# Substitutions in a minibinder against an Acidicapsa DUF2089 protein

Target, a DUF2089 domain-containing protein from Acidicapsa (possibly one domain of it): MGISSYERQSTREHPLCQLPEEDLDFVLQFVLSSGSLKEMARLYSVSYPTIRTTLDHVITNLQQRVDGAPPDPMTNLLADLVERGELKIGNAKMIRSVYRNALEAITDKEKPQ

Starting design, a 91-residue minibinder: NNYNFSEKEAKIMLKILGGIFILLIRAGVSAKKLEEFLEKLIIAIEVLEGPKKAKKVKKRARKAIDKMDSYSDKEKESFIKKIKDYIDKFN

Folding the sequences together gives this model.
Amino acid sequence: MGISSYERQSTREHPLCQLPEEDLDFVLQFVLSSGSLKEMARLYSVSYPTIRTTLDHVITNLQQRVDGAPPDPMTNLLADLVERGELKIGNAKMIRSVYRNALEAITDKEKPQ
Amino acid sequence: NNYNFSEKEAKIMLKILGGIFILLIRAGVSAKKLEEFLEKLIIAIEVLEGPKKAKKVKKRARKAIDKMDSYSDKEKESFIKKIKDYIDKFN
């Protein structure tokens, strides 16, 4: 079962796209249901407590991907430096924040200010 | 002092933040945005070279930033080369 190179390049960077397929499908249905757990319980033919537990597991899995090393090159570099003990995690987070602000400034340069 | 990083970390930060600064210059972002970013760079320089030298570097950089909108492509690349040469001193 190969994953297409397009999917690996474009979707692997987003935390949602790093979820197991079942969890990703759950998030898709949750958004299409406008966040209605009653609708989700109906769609999945399970009790409301069961769908609540399922959502909590999906949230936990998603949070782990959000908190882990994102796939972009800057985040990978910073994570590697932290792992090697060359950069404290607090300082790495500061650099990442500055990097994201810089990217925003680049995309905003074409807007009237 | 209030800085949270060692001299080794400051070298790493200078290299990374310096590269981002060059990217911002080439992207043509406003002088105001470049000055805001410069403040982050100066923190690392202060750890590496002390507050007196950091103040001198900040003054020279601000002068170039204030004129950046009138720079030719050649003048922009000359300033970028000076930034790269400065960062390379700490390798």

The site is a largely hydrophobic, helical surface of the target that includes Met74, Leu81, Met94, Ile95, Val98, Tyr99, Ala102 and Ile106. A loop carrying Glu86, Leu87 and Lys88 borders one end, near Asn91. The binder meets this surface mainly with its first two helices. Every structure and binding effect described here is predicted by computation, not measured.

## The central face and the Ile106 end

Round 1 combines I16L and F37Y. In the binder's first helix, Ile16 touches the target's Met74, Leu77 and Ile95, while Phe37 in the second rests on Val98. The variant is predicted to bind more tightly, and both substitutions are kept. Leu16 retains only Ile95, but Tyr37 extends from Val98 to Asn101 and Ala102 and hydrogen-bonds to their backbone. Elsewhere, a salt bridge from binder Glu9 to target Lys88 is lost. The added hydroxyl is a plausible source of the gain, although the substitutions are not tested separately.

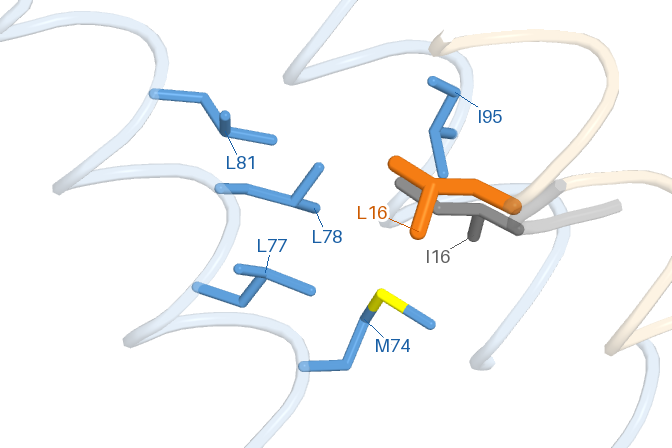
I16L with target Met74, Leu77, Leu78, Leu81 and Ile95; close-ups show the old side chain in gray, the new one in orange and target residues in blue. In every panel, a dashed line is a polar contact in that particular model; the discussion ignores those that don't recur across predictions.

Round 2 makes A27H, where the binder's alanine touches target Ile106. Predicted binding is stronger, and this becomes the best design so far. His27 has the same partner, and its ring probably covers more of the isoleucine than a methyl group can. Binder Asn4 also gains a hydrogen bond to target Lys88.

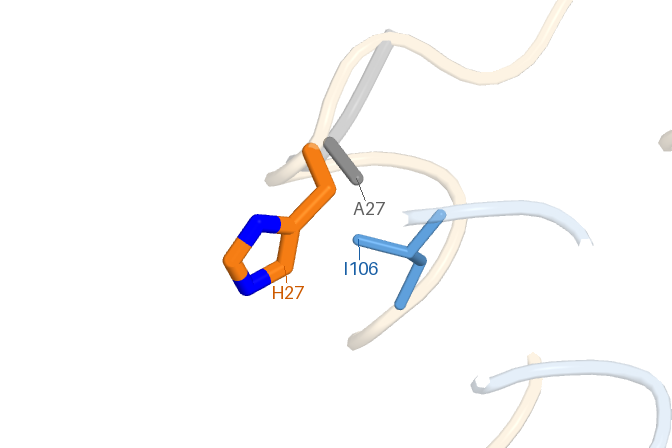
A27H beside target Ile106.

## The Lys88 loop and the helical surface

Round 3 pairs E9N with Y37L. Binder Glu9 lies against target Leu87 and Lys88 and hydrogen-bonds to Asn91 and the Lys88 backbone, while Tyr37 spans Val98, Asn101 and Ala102. The pair ranks worse and is dropped. Asn9 keeps the hydrogen bonds but no longer packs against Lys88, and Leu37 reaches only Val98, with no hydroxyl to offer. Either shortening could explain the decline.

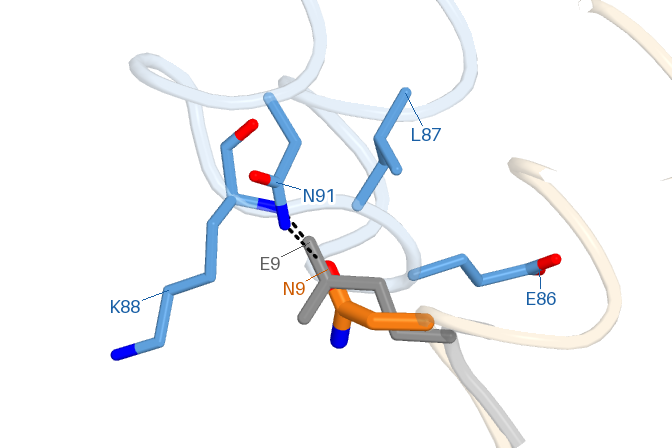
E9N with target Glu86, Leu87, Lys88 and Asn91.

Round 4 changes the same two hydrogen-bonding binder residues through E9V and Y37M. The variant ranks far worse and is discarded. It has no reliably modelled position on the target, so new contacts cannot be assigned. Removing polar anchors from both ends of the interface at once is a possible cause.

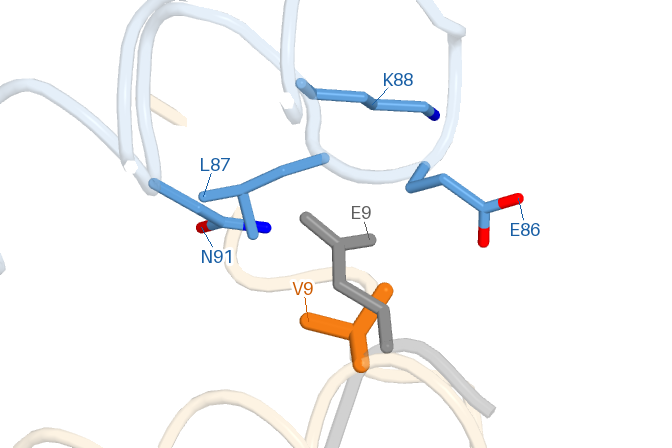
E9V with target Glu86, Leu87, Lys88 and Asn91.

In round 5, I20V shortens a binder side chain that sits among target Met74, Val98 and Tyr99. This substitution is predicted to be harmful and is not kept. Val20 touches only Tyr99, which suggests that isoleucine's extra carbon helps fill this hydrophobic recess.

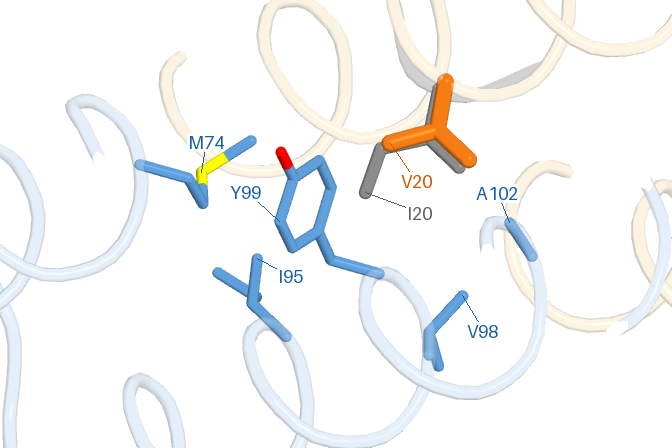
I20V with target Met74, Ile95, Val98, Tyr99 and Ala102.

Round 6 brings together L24A and K84E. Binder Leu24 contacts target Ala102 and Ile106, whereas Lys84, in the binder's fourth helix, has no lasting partner on the target. The result is predicted to bind more tightly and becomes the best design so far. Neither new residue makes a persistent contact, but binder Leu17 gains Met94 and Ile95, and Lys33 forms a hydrogen bond to Asn101, while Met13 loses Leu87 and Ile95. A smaller residue at 24 may let the helices settle differently, though the charge reversal at 84 could also contribute.

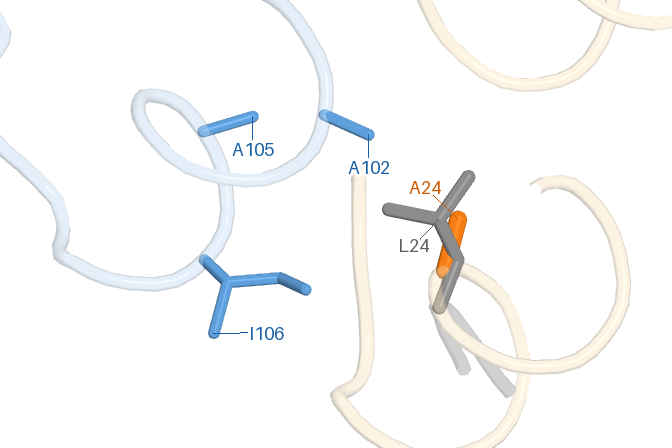
L24A with target Ala102, Ala105 and Ile106.

Round 7 tests E9D alone, shortening the binder glutamate that meets target Leu87, Lys88 and Asn91. Predicted binding is weaker, so Glu9 stays. Like asparagine before it, aspartate preserves the hydrogen bonds but gives up packing against Lys88. Because the charge is unchanged, side-chain length appears to matter here.

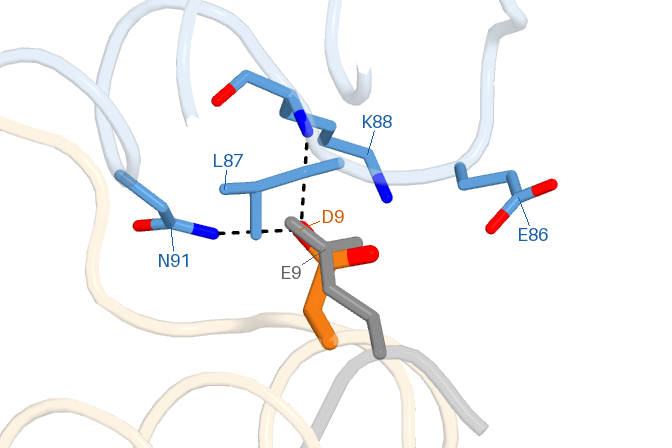
E9D with target Glu86, Leu87, Lys88 and Asn91.

## The interface rim and its hydrophobic neighbours

Round 8 introduces A31P in the binder's second helix, where alanine makes no sustained contact with the target. The substitution is predicted to be harmless but brings no gain, and it is not adopted. Pro31 also stays clear of the target, and its place near the start of the helix probably explains why proline is tolerated.

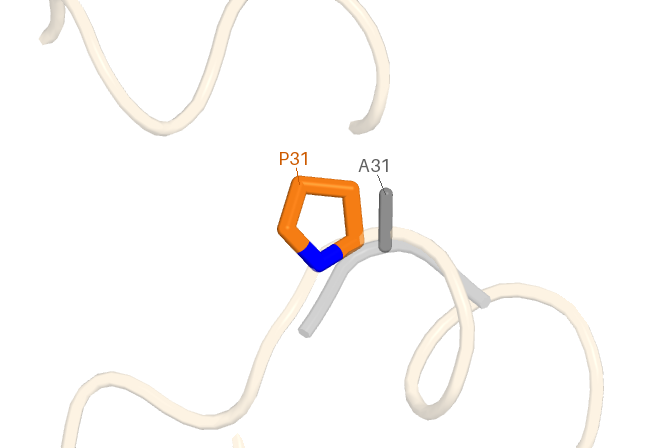
A31P, with no target residue close enough to be drawn.

Round 9 combines I20V with H27Q. Binder Ile20 contacts target Met74, Val98 and Tyr99, and His27 lies against Ile106. Predicted binding is much weaker, and both are dropped. Val20 again loses Met74, although it keeps Val98 this time, and Gln27 still touches Ile106. The decline exceeds that of I20V alone, hinting that glutamine replaces the ring poorly, but that earlier test used a different parent design.

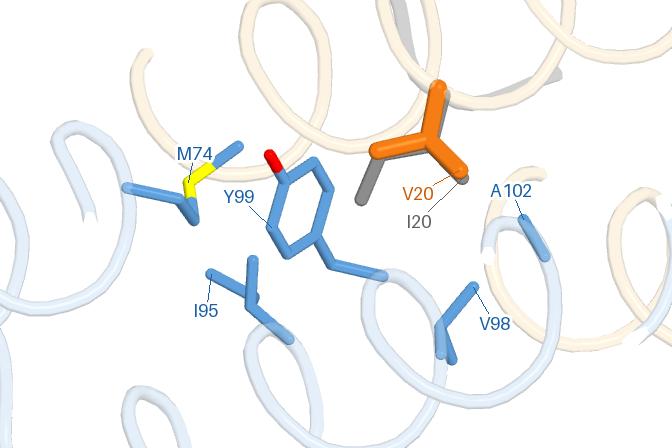
I20V with target Met74, Ile95, Val98, Tyr99 and Ala102.

In round 10, L23A trims a binder leucine that touches target Ile106, and A31P again replaces an alanine outside the interface. The variant ranks about the same, leaving the best design so far unchanged. Ala23 only grazes Ile106. Since A31P is neutral by itself, the leucine's contact seems to contribute little.

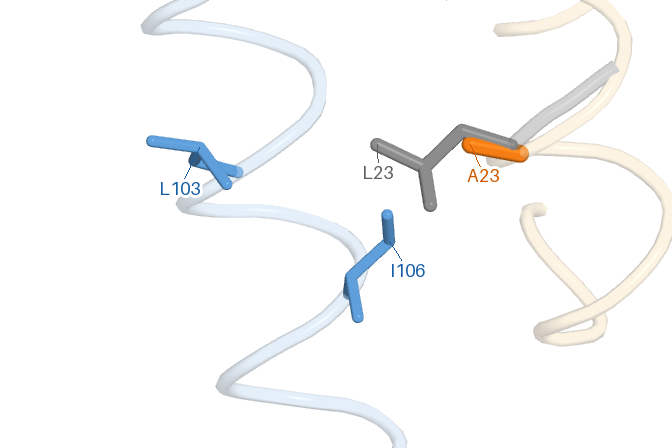
L23A with target Leu103 and Ile106.

Round 11 makes I12R and L23Y. Binder Ile12 rests against target Leu81 and Glu86, and Leu23 against Ile106. This design is predicted to bind more weakly and is set aside. Arg12 keeps Leu81 and forms a salt bridge with Glu86, but it also comes close to the target's Arg84, while Tyr23 still contacts Ile106. Repulsion between the arginines may outweigh the salt bridge, though a cost from the bulkier tyrosine cannot be excluded.

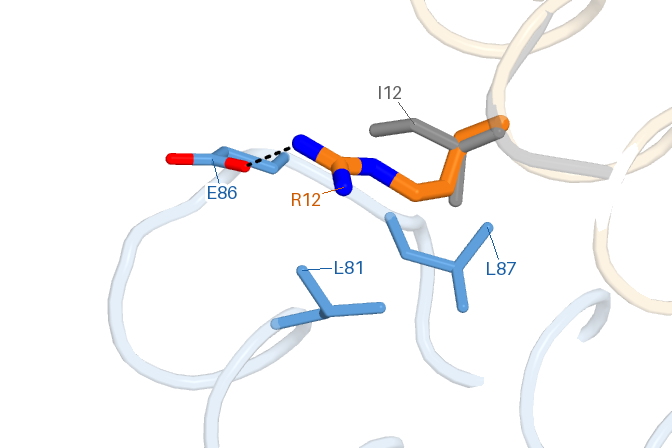
I12R with target Leu81, Glu86 and Leu87.

## The surface around Met94 and Val98

Round 12 pairs N4E with L17P. Binder Asn4, in a loop, only brushes target Lys88, whereas Leu17 is nestled against Met94, Ile95 and Val98. The variant ranks far worse and is not carried forward. Its placement on the target is too uncertain to read contacts from. Proline is the likelier cause, because in mid-helix it breaks backbone hydrogen bonding as well as removing a central leucine.

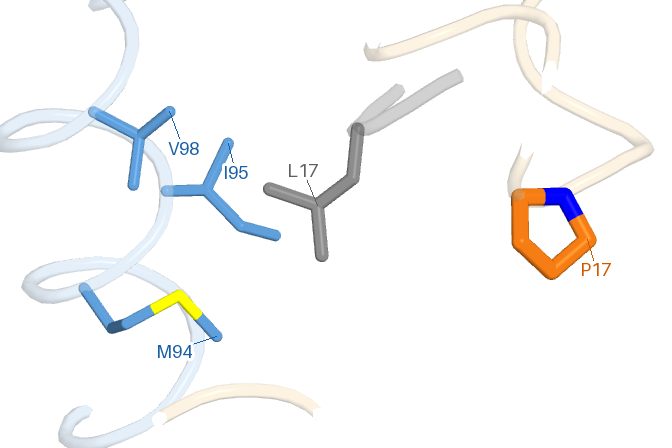
L17P with target Met94, Ile95 and Val98, shown by laying the variant onto the earlier design's pose.

Round 13 applies V29E and K40H. Val29, in the loop between the binder's first two helices, touches target Ala105, and Lys40 lies along Met94 and Val98. Predicted binding is far weaker, and neither is kept. Again no dependable bound arrangement emerges. Glutamate may bring charge to a nonpolar contact, and histidine may lack the reach of lysine's flexible chain, but their effects cannot be separated.

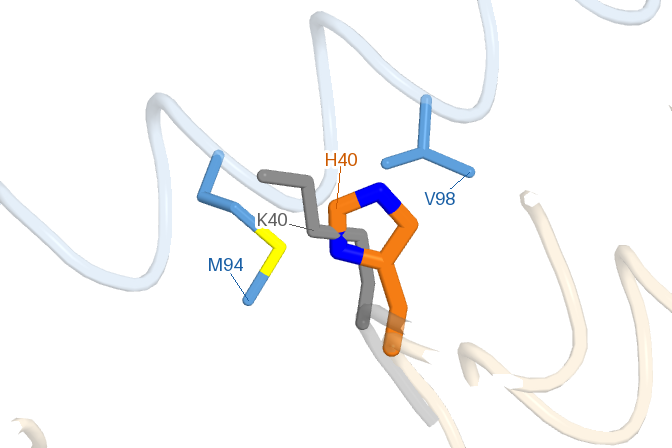
K40H with target Met94 and Val98.

## The Asn101 to Ile106 stretch and the binder's periphery

Round 14 makes N1E, at a binder terminus with no stable target contact, and H27I, at the histidine beside target Ile106. The pair is predicted to be strongly harmful and is discarded. Glu1 remains free, and Ile27 touches both Ala105 and Ile106. However, binder Leu23 loses Ile106, Lys40 loses Val98, and Lys33 loses its hydrogen bond to Asn101. The branched isoleucine may disturb the seating of neighbouring residues, although it is not tested alone.

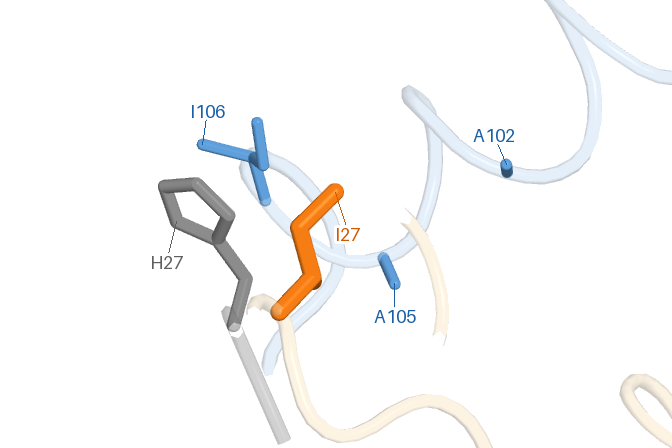
H27I with target Ala102, Ala105 and Ile106.

Round 15 tests Y37S. The binder's tyrosine covers target Val98, Asn101 and Ala102, and hydrogen-bonds to Asn101 and the Ala102 backbone. The serine variant is predicted to bind more weakly, so Tyr37 remains. Ser37 makes only marginal contact with Val98, and the bond from binder Lys33 to Asn101 also disappears. A hydroxyl alone seems insufficient without the ring that positions it and supplies packing.

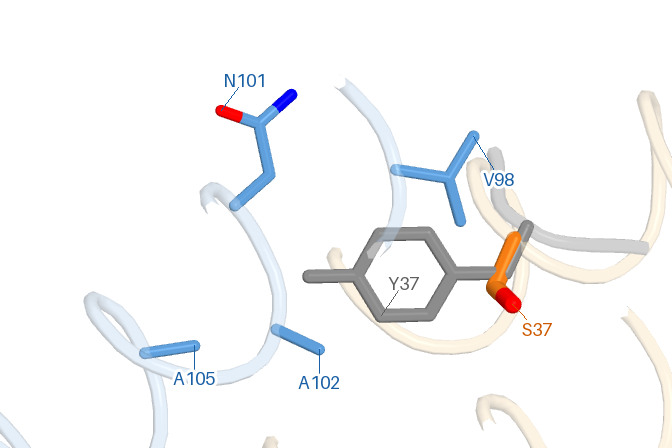
Y37S with target Val98, Asn101, Ala102 and Ala105.

Round 16 makes R60K in the binder's third helix, where arginine has no regular contact with the target. Predicted binding is essentially unchanged, and the substitution is not adopted. Lys60 keeps the positive charge and likewise stays off the target, which probably accounts for the lack of effect.

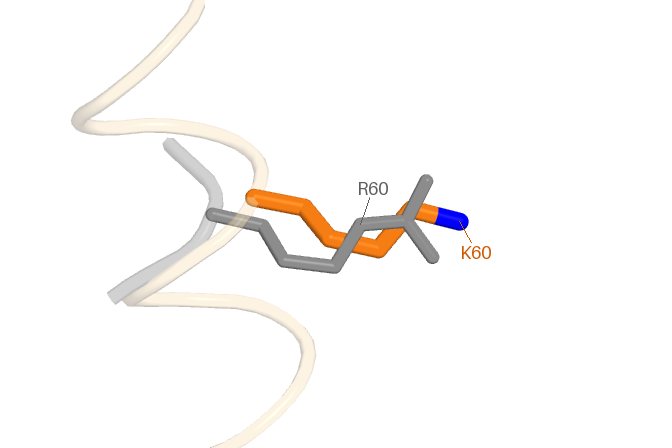
R60K, with no target residue close enough to be drawn.

## What the target wants from a binder

The best design overall comes from round 6 and carries I16L, L24A, A27H, F37Y and K84E. It ranks far better than the starting design, and its interface is predicted with confidence.

Final design: NNYNFSEKEAKIMLKLLGGIFILAIRHGVSAKKLEEYLEKLIIAIEVLEGPKKAKKVKKRARKAIDKMDSYSDKEKESFIKKIEDYIDKFN

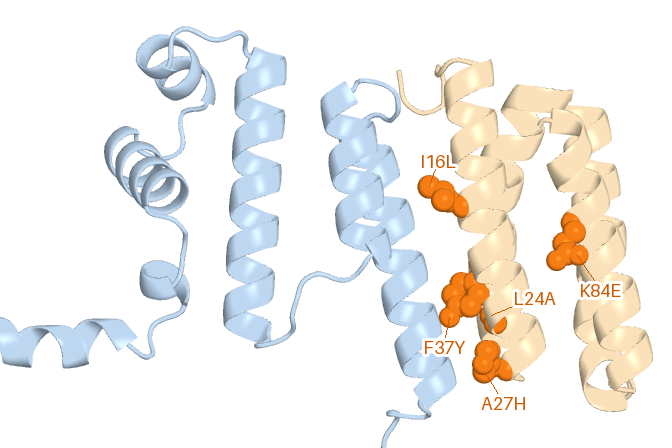
The whole final complex, with the target in pale blue, the binder in pale orange and side chains that differ from the start as orange spheres.

The predictions favor a hydrophobic first helix, with binder Ile12 against target Leu81, Leu16 against Ile95, Leu17 against Met94, Ile95 and Val98, and Ile20 reaching Met74, Val98 and Tyr99. They also favor long polar anchors on either side: Glu9 at target Lys88 and Asn91, and Tyr37 at Asn101 and Ala102. Single substitutions support the side chains at 9, 20 and 37, as well as histidine over alanine at 27, beside Ile106. Binder Val29, Lys33 and Lys40 complete the rim. Alanine at 24 is favored in combination with Glu84, while positions 23, 31 and 60 tolerate some change.

The clearest things to avoid, according to these predictions, are shorter side chains at binder positions 9, 20 and 37. Paired substitutions also caution against proline at 17, arginine at 12 near the target's Arg84, glutamine or isoleucine at 27, and glutamate at 29 together with histidine at 40.